# Shaping a nanobody against GroES

The target is GroES from Oenococcus oeni, the co-chaperonin that helps GroEL fold proteins. The site of interest spans several strands and loops.

Target sequence: MIKPLGDRIVLSIDQPEEEKVGGILIANNAKEKPVMGSVVAISETSVGDSKAPKSVKVGDKVMFDKYAGSQVTIDGEDYLIVHEKDILGVL

Starting nanobody, 125 residues: QVQLVESGGGSVQAGGSLRLSCAASGTTLSRYTVGWFRQAPGKEREGVAALNNFLRISYYADSVKGRFTVSLDNAKNTVYLQMNSLKPEDTALYYCAAGDNIPGDPLDPSLYDYWGQGTQVTVSA

This is the structural model for those sequences.
Amino acid sequence: MIKPLGDRIVLSIDQPEEEKVGGILIANNAKEKPVMGSVVAISETSVGDSKAPKSVKVGDKVMFDKYAGSQVTIDGEDYLIVHEKDILGVL
Amino acid sequence: QVQLVESGGGSVQAGGSLRLSCAASGTTLSRYTVGWFRQAPGKEREGVAALNNFLRISYYADSVKGRFTVSLDNAKNTVYLQMNSLKPEDTALYYCAAGDNIPGDPLDPSLYDYWGQGTQVTVSA
């Protein structure tokens, strides 16, 4: 597992329920449904002014800014790395 | 190397429908954001719709919302743009584009790495 630094949080994105017609995926409209993920790692190390997050914990479900984040693939698994400010809410 | 080929363009009367295809080779689109863009003569290229395959989210310009639908066929490595209720102002050369990790607005053409050659859509009144 990648260890995030600064104010970063690693999310896993559970695939939402999809509409499929003959094997064709119909994705959710971003303006109609929230974008959600699960926290899998949180920075424990402040770097300069980027302070380690205090607003979330591993296992939280969160809403995040749909335009934010960096996609990474590690050992065939996809993650999204966001800054704490990109988290909109904790469920 | 990544190649994108659009198809499905043509001429149609207003109110009609077309489905554009963007077939990819050299990579698997399932991890990319695929955008559809259009350019009318004398205008700048504008974003129409995009599909972030990682987040499973679609994005639409306000001018096409409710009329256009973007979708993915993983088996054929092809993204579709279903265009319904077409209007004369939809007339343009339509391009597909792909990028891995699009920062910001996926309807911004400057963020994309790979581009197709375009397919013409003409909507008559």

All structures and outcomes here come from computation, not experiment. Numbering runs sequentially along each chain, without an antibody scheme. Each candidate makes substitutions in the baseline, the best nanobody so far.

## Does P to I at position 106 favour binding or disfavour it?

The prediction disfavours it. Neither the start nor this CDR3 variant docks convincingly, so contacts cannot explain why. The start remains the baseline.

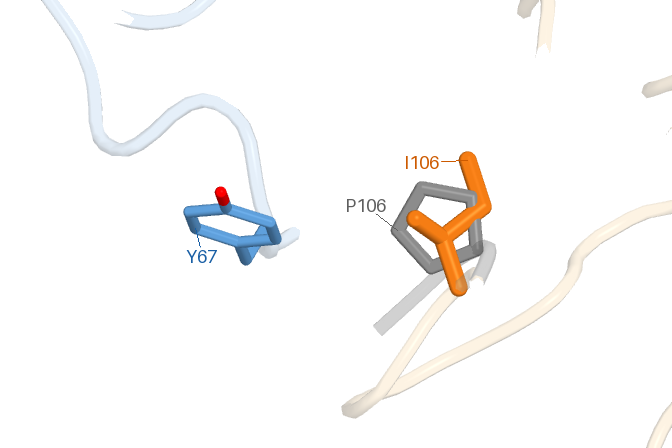
P to I at position 106 near target Y67, with the old side chain gray, the new one orange and target residues blue. Each close-up shows one of several predicted models, with close polar atoms joined by dashes; a bond that most other predictions lack is treated as absent in the text.

## What is expected from N to R at position 52 with S to W at position 58?

Binding likely improves, and this candidate becomes the baseline. A credible pose emerges: in CDR2, R52 hydrogen-bonds to the backbone of target K66, A68 and G69, while W58 rests against target A27 and N28. Arginine can donate hydrogen bonds to several carbonyls at once, and tryptophan offers a broad packing surface. They arrive together, so neither takes sole credit.

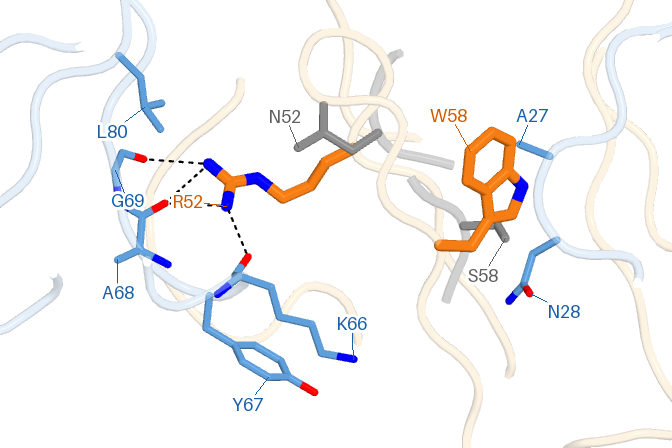
N to R at position 52 and S to W at position 58, with target A27, N28 and K66 to G69.

## What happens with F to L at position 54 and W to A at position 58?

Predicted binding decreases. In the baseline, F54 of CDR2 lies against target I13, Q71, D78 and Y79, with a backbone hydrogen bond to Q15, and binder W58 covers target A27 and N28. Without both rings the pose is uncertain. Lost packing is plausible, though either substitution could be responsible.

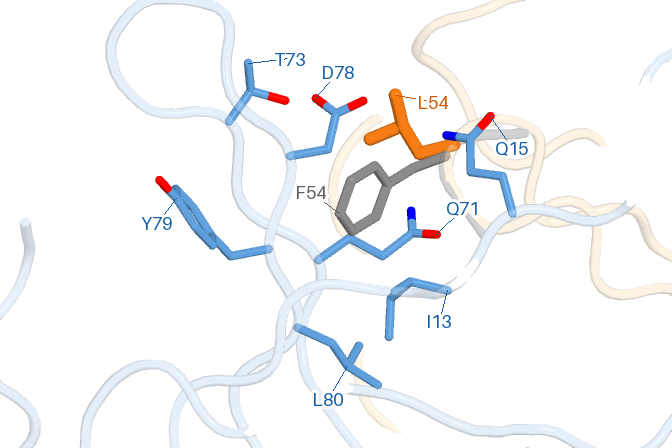
F to L at position 54, with target I13, Q15, Q71, D78 and Y79.

## Does P to I at position 103 improve, impair or maintain binding?

It is expected to impair it. P103 in CDR3 sits against target G69 and S70, whereas the isoleucine candidate cannot be placed reliably. Proline's ring may hold the loop in a shape that fits there.

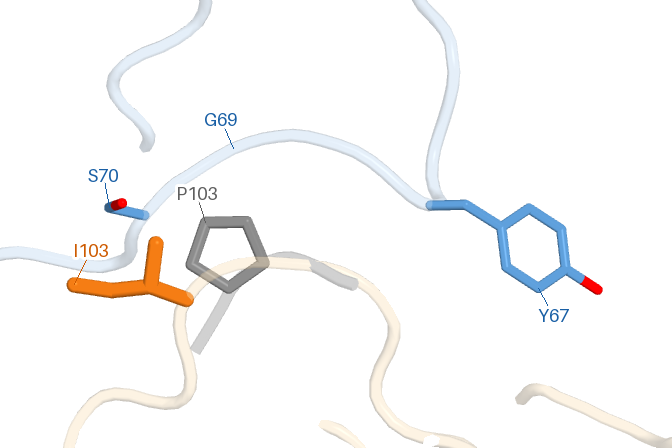
P to I at position 103, with target Y67, G69 and S70.

## Does L to N at position 55 reduce affinity?

Yes, modelled affinity falls sharply. L55 in CDR2 nestles against target I13 and L80, both hydrophobic strand residues. Asparagine is similar in size but polar, probably a poor match for that patch, and no clear pose survives.

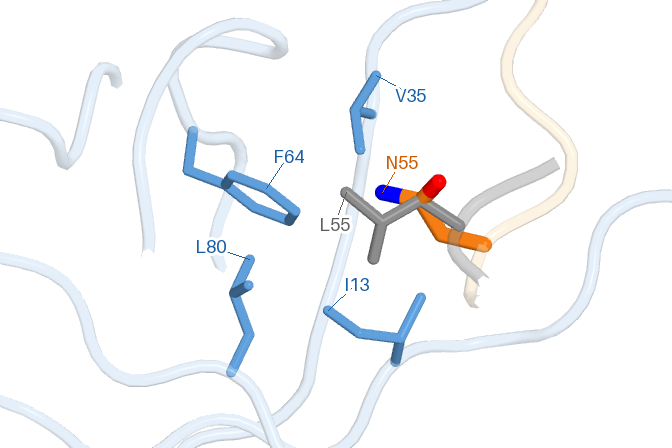
L to N at position 55, with target I13, V35, F64 and L80.

## Is W to F at position 58 a neutral change?

No, it is predicted to be detrimental. W58's packing against target A27 and N28 gives way to an unsettled pose. Phenylalanine is aromatic too, which suggests that the size of the ring system matters.

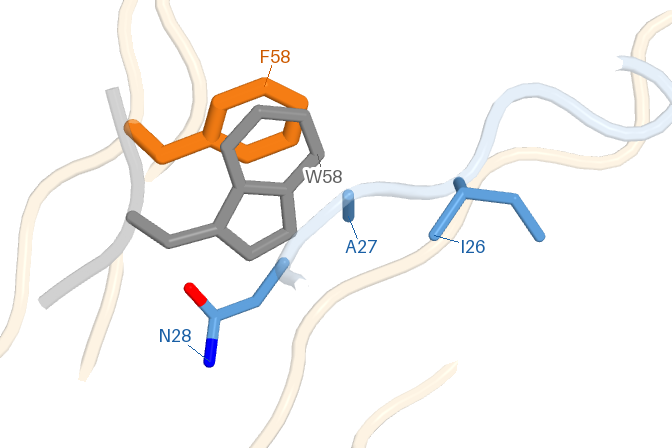
W to F at position 58, with target I26, A27 and N28.

## Does R to E at position 52 favour binding or disfavour it?

It strongly disfavours computed binding. R52 hydrogen-bonds to the target backbone at K66, A68 and G69. Negatively charged glutamate cannot donate such bonds, which may explain why the docking becomes unreliable.

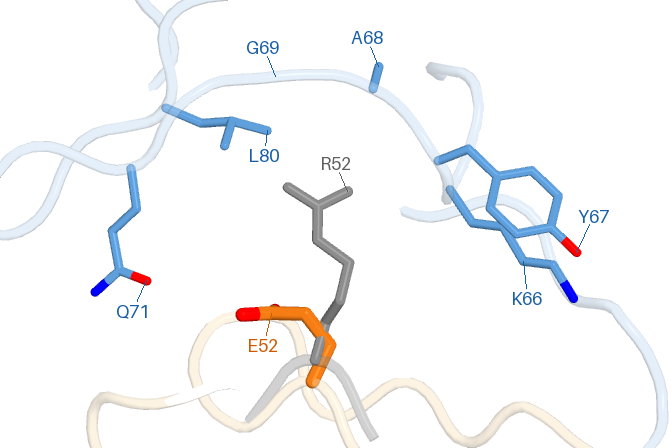
R to E at position 52, with target K66 to G69.

## How does R to N at position 56 compare with the baseline?

Expected binding is impaired. R56 in CDR2 leans on target E18 and forms a salt bridge with it. Asparagine yields no dependable pose, perhaps because it lacks arginine's reach and charge.

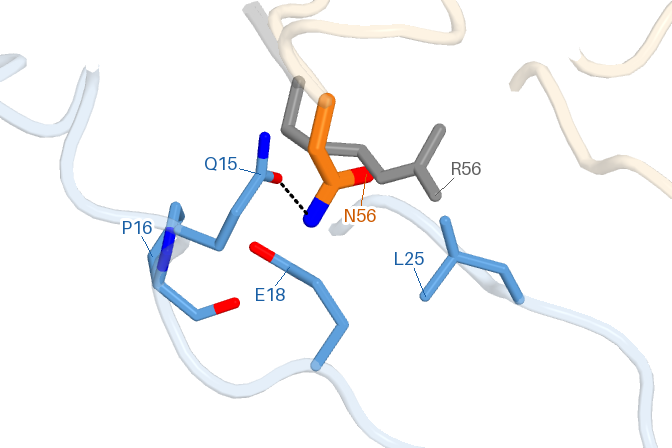
R to N at position 56, with target Q15, P16, E18 and L25.

## What happens with R to T at position 56 and P to M at position 103?

Predicted binding drops steeply, and the pose is unresolved. The candidate gives up both the arginine paired with target E18 and the proline against target G69 and S70. Shorter reach and a looser loop may each contribute, but their effects cannot be separated.

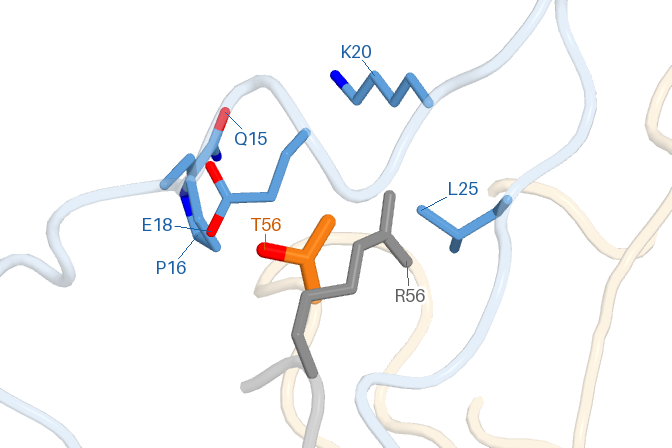
R to T at position 56, with target Q15, P16, E18, K20 and L25.

## Does I to L at position 57 improve, impair or maintain binding?

It improves predicted binding, and L57 joins the baseline. Both isomers contact target V35 and K66 from CDR2, while neighbouring binder R56 gains packing against target Q15. Moving the side chain's branch away from the backbone may let the loop settle more comfortably.

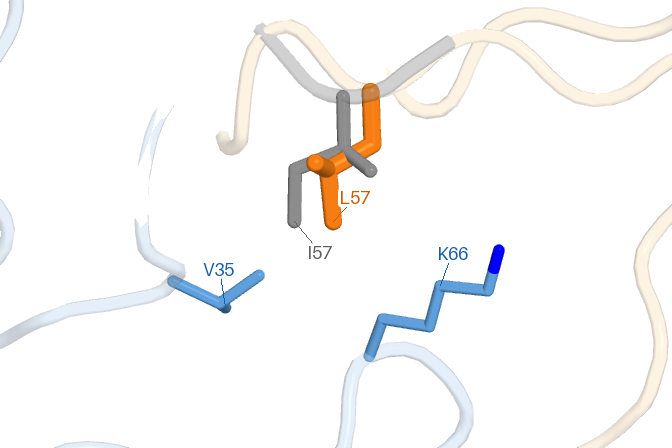
I to L at position 57, with target V35 and K66.

## Does L to V at position 55 reduce affinity?

Yes, computed affinity is much lower. L55 now reaches target I13, F64 and L80, but valine keeps only I13. Binder P103 also loses target A68, although binder R56 gains a salt bridge with target E18. Together with the asparagine result, this suggests that position 55 needs length as well as hydrophobicity.

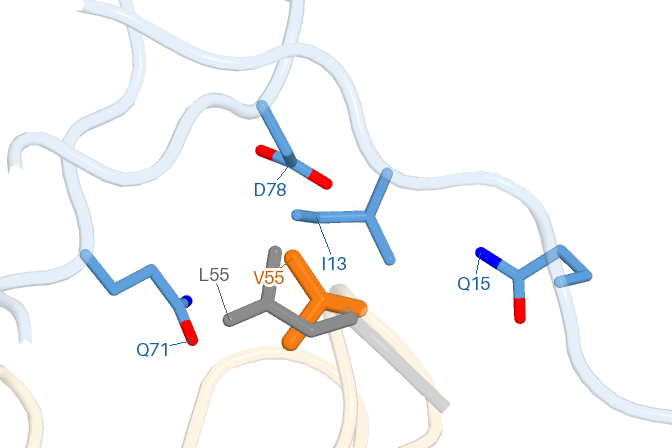
L to V at position 55, with the old binder laid onto the new pose beside target I13, Q15, Q71 and D78.

## Is R to F at position 52 with N to G at position 101 neutral?

No, the pair is predicted to be highly detrimental. Phenylalanine cannot reproduce R52's hydrogen bonds to the target backbone. N101 in CDR3 holds target Q71 through packing and through backbone and side-chain hydrogen bonds, and glycine has only a backbone to offer. No trustworthy pose remains to show which loss matters more.

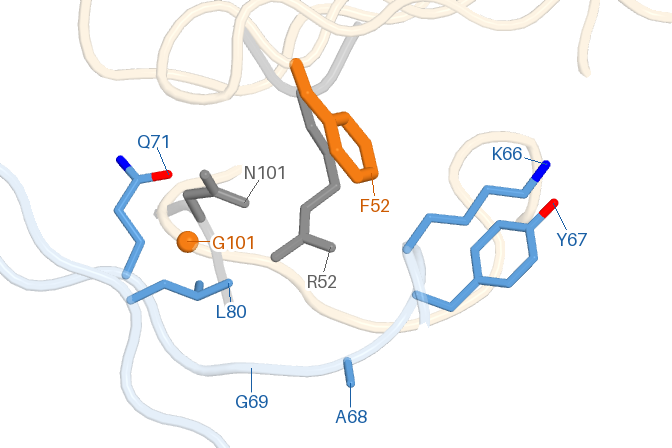
R to F at position 52 and N to G at position 101, with target K66 to G69 and Q71.

## Does Y to F at position 59 favour binding or disfavour it?

The prediction favours it, so F59 is carried forward. This CDR2 ring still lies against target K66 and Y67, but the hydrogen bond to the K66 backbone is gone. Binder R56 meanwhile picks up target P16. The hydroxyl appears dispensable, perhaps because its bond does not repay the cost of shedding water.

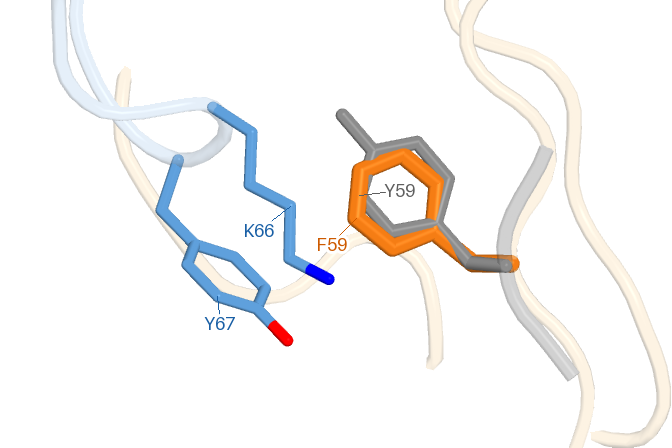
Y to F at position 59, with target K66 and Y67.

## What is expected from V to M at position 34?

Predicted binding is comparable, and the baseline keeps valine. Neither residue makes a lasting target contact from this CDR1 position. Binder R56 loses its packing against target P16, without evident cost.

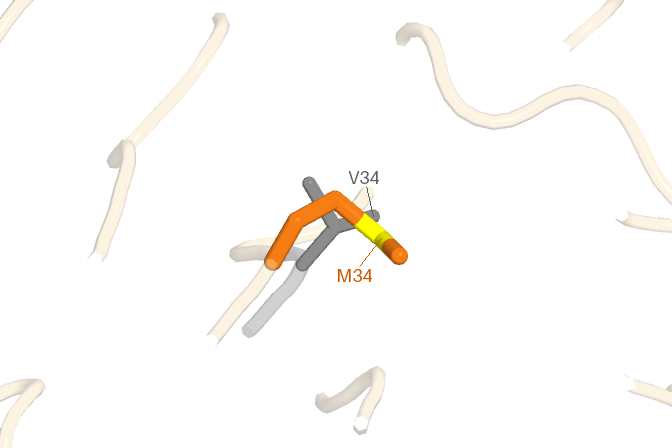
V to M at position 34, with no target residue close enough to draw.

## What happens with R to D at position 31 and R to F at position 52?

Modelled binding decreases greatly, leaving no convincing pose. R31 in CDR1 only grazes target Q71, whereas R52 bonds to the target backbone at K66, A68 and G69. Position 52 is thus the likelier cause, although the charge reversal at position 31 is never tested alone.

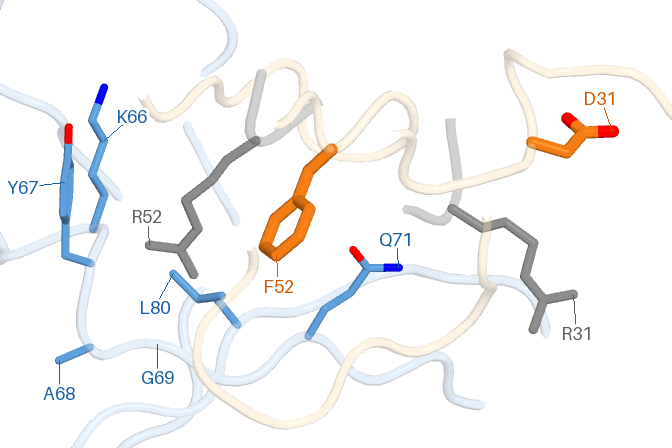
R to D at position 31 and R to F at position 52, with target K66 to G69 and Q71.

## Does R to N at position 56 improve, impair or maintain binding in the current baseline?

It is expected to impair it again. R56 now stretches across target Q15, P16 and L25, while asparagine merely brushes Q15, P16 and E18. With no salt bridge at stake this time, arginine's length seems valuable in itself.

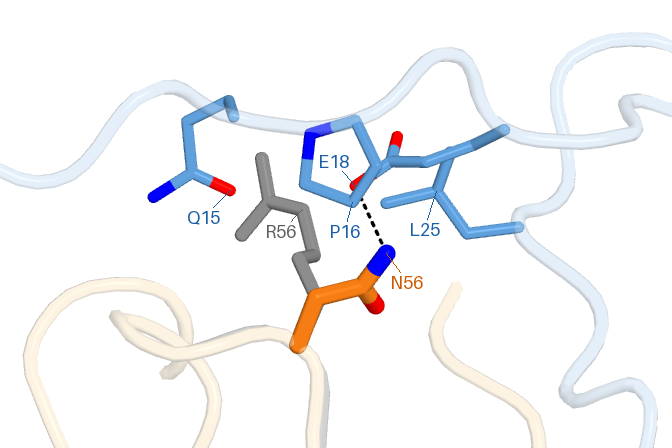
R to N at position 56, with target Q15, P16, E18 and L25.

## Does R to Q at position 52 with R to N at position 56 reduce affinity?

Yes, predicted affinity falls a long way, and the binder's placement becomes doubtful. The shorter, neutral amides probably replace neither R52's hydrogen bonds to the target backbone nor R56's packing against target Q15, P16 and L25. Glutamine's own share is not isolated.

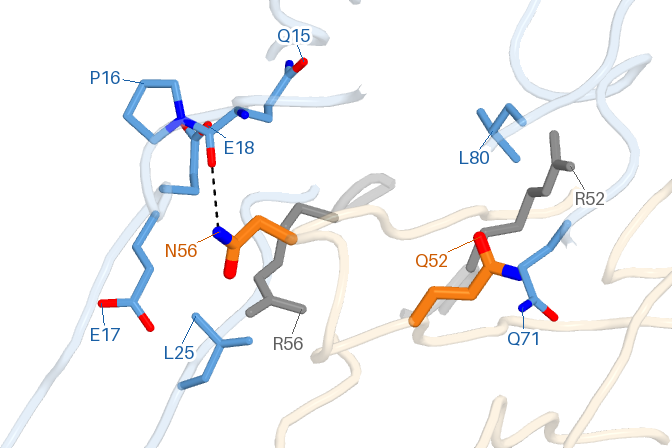
R to Q at position 52 and R to N at position 56, with target Q15, P16, L25 and Q71.

## The resulting design

The best design carries N to R at position 52, I to L at position 57, S to W at position 58 and Y to F at position 59, all in CDR2. It is predicted to bind far better than the start, with moderate confidence in the interface.

Final sequence: QVQLVESGGGSVQAGGSLRLSCAASGTTLSRYTVGWFRQAPGKEREGVAALRNFLRLWFYADSVKGRFTVSLDNAKNTVYLQMNSLKPEDTALYYCAAGDNIPGDPLDPSLYDYWGQGTQVTVSA

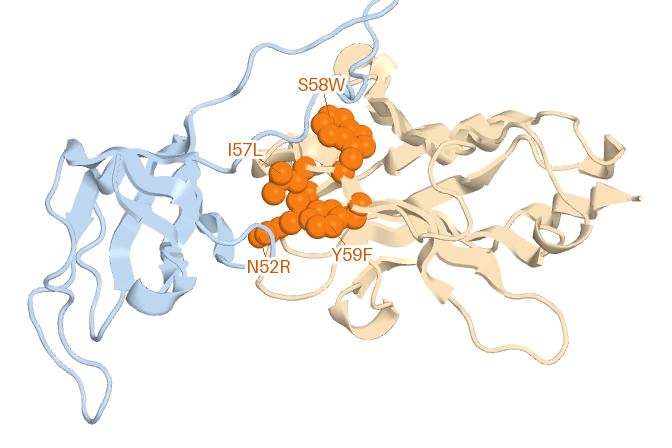
The whole final complex, with the target pale blue, the binder pale orange and side chains that differ from the start as orange spheres.

## What this target wants from a binder

The predictions favour an interface led by CDR2. Arginine at position 52 supplies hydrogen bonds to the target backbone at K66, A68 and G69. An aromatic ring at 54 and leucine at 55 cover the strand patch around target I13 and L80. A long arginine at 56 reaches target Q15, P16 and L25, and leucine at 57 meets target V35 and K66. Tryptophan at 58 ends up against target L25 to A27, and phenylalanine at 59 against target K66 and Y67.

CDR3 adds backbone hydrogen bonds from N101 to target Q71 and from G104 to target Y67, with packing from prolines 103 and 106. Binder framework residues 71 to 73, never varied here, line target I24 to I26.

The predictions argue against replacing R52, making position 55 polar or shorter, shortening 56, shrinking the ring at 58, or exchanging proline 103 or 106 for isoleucine.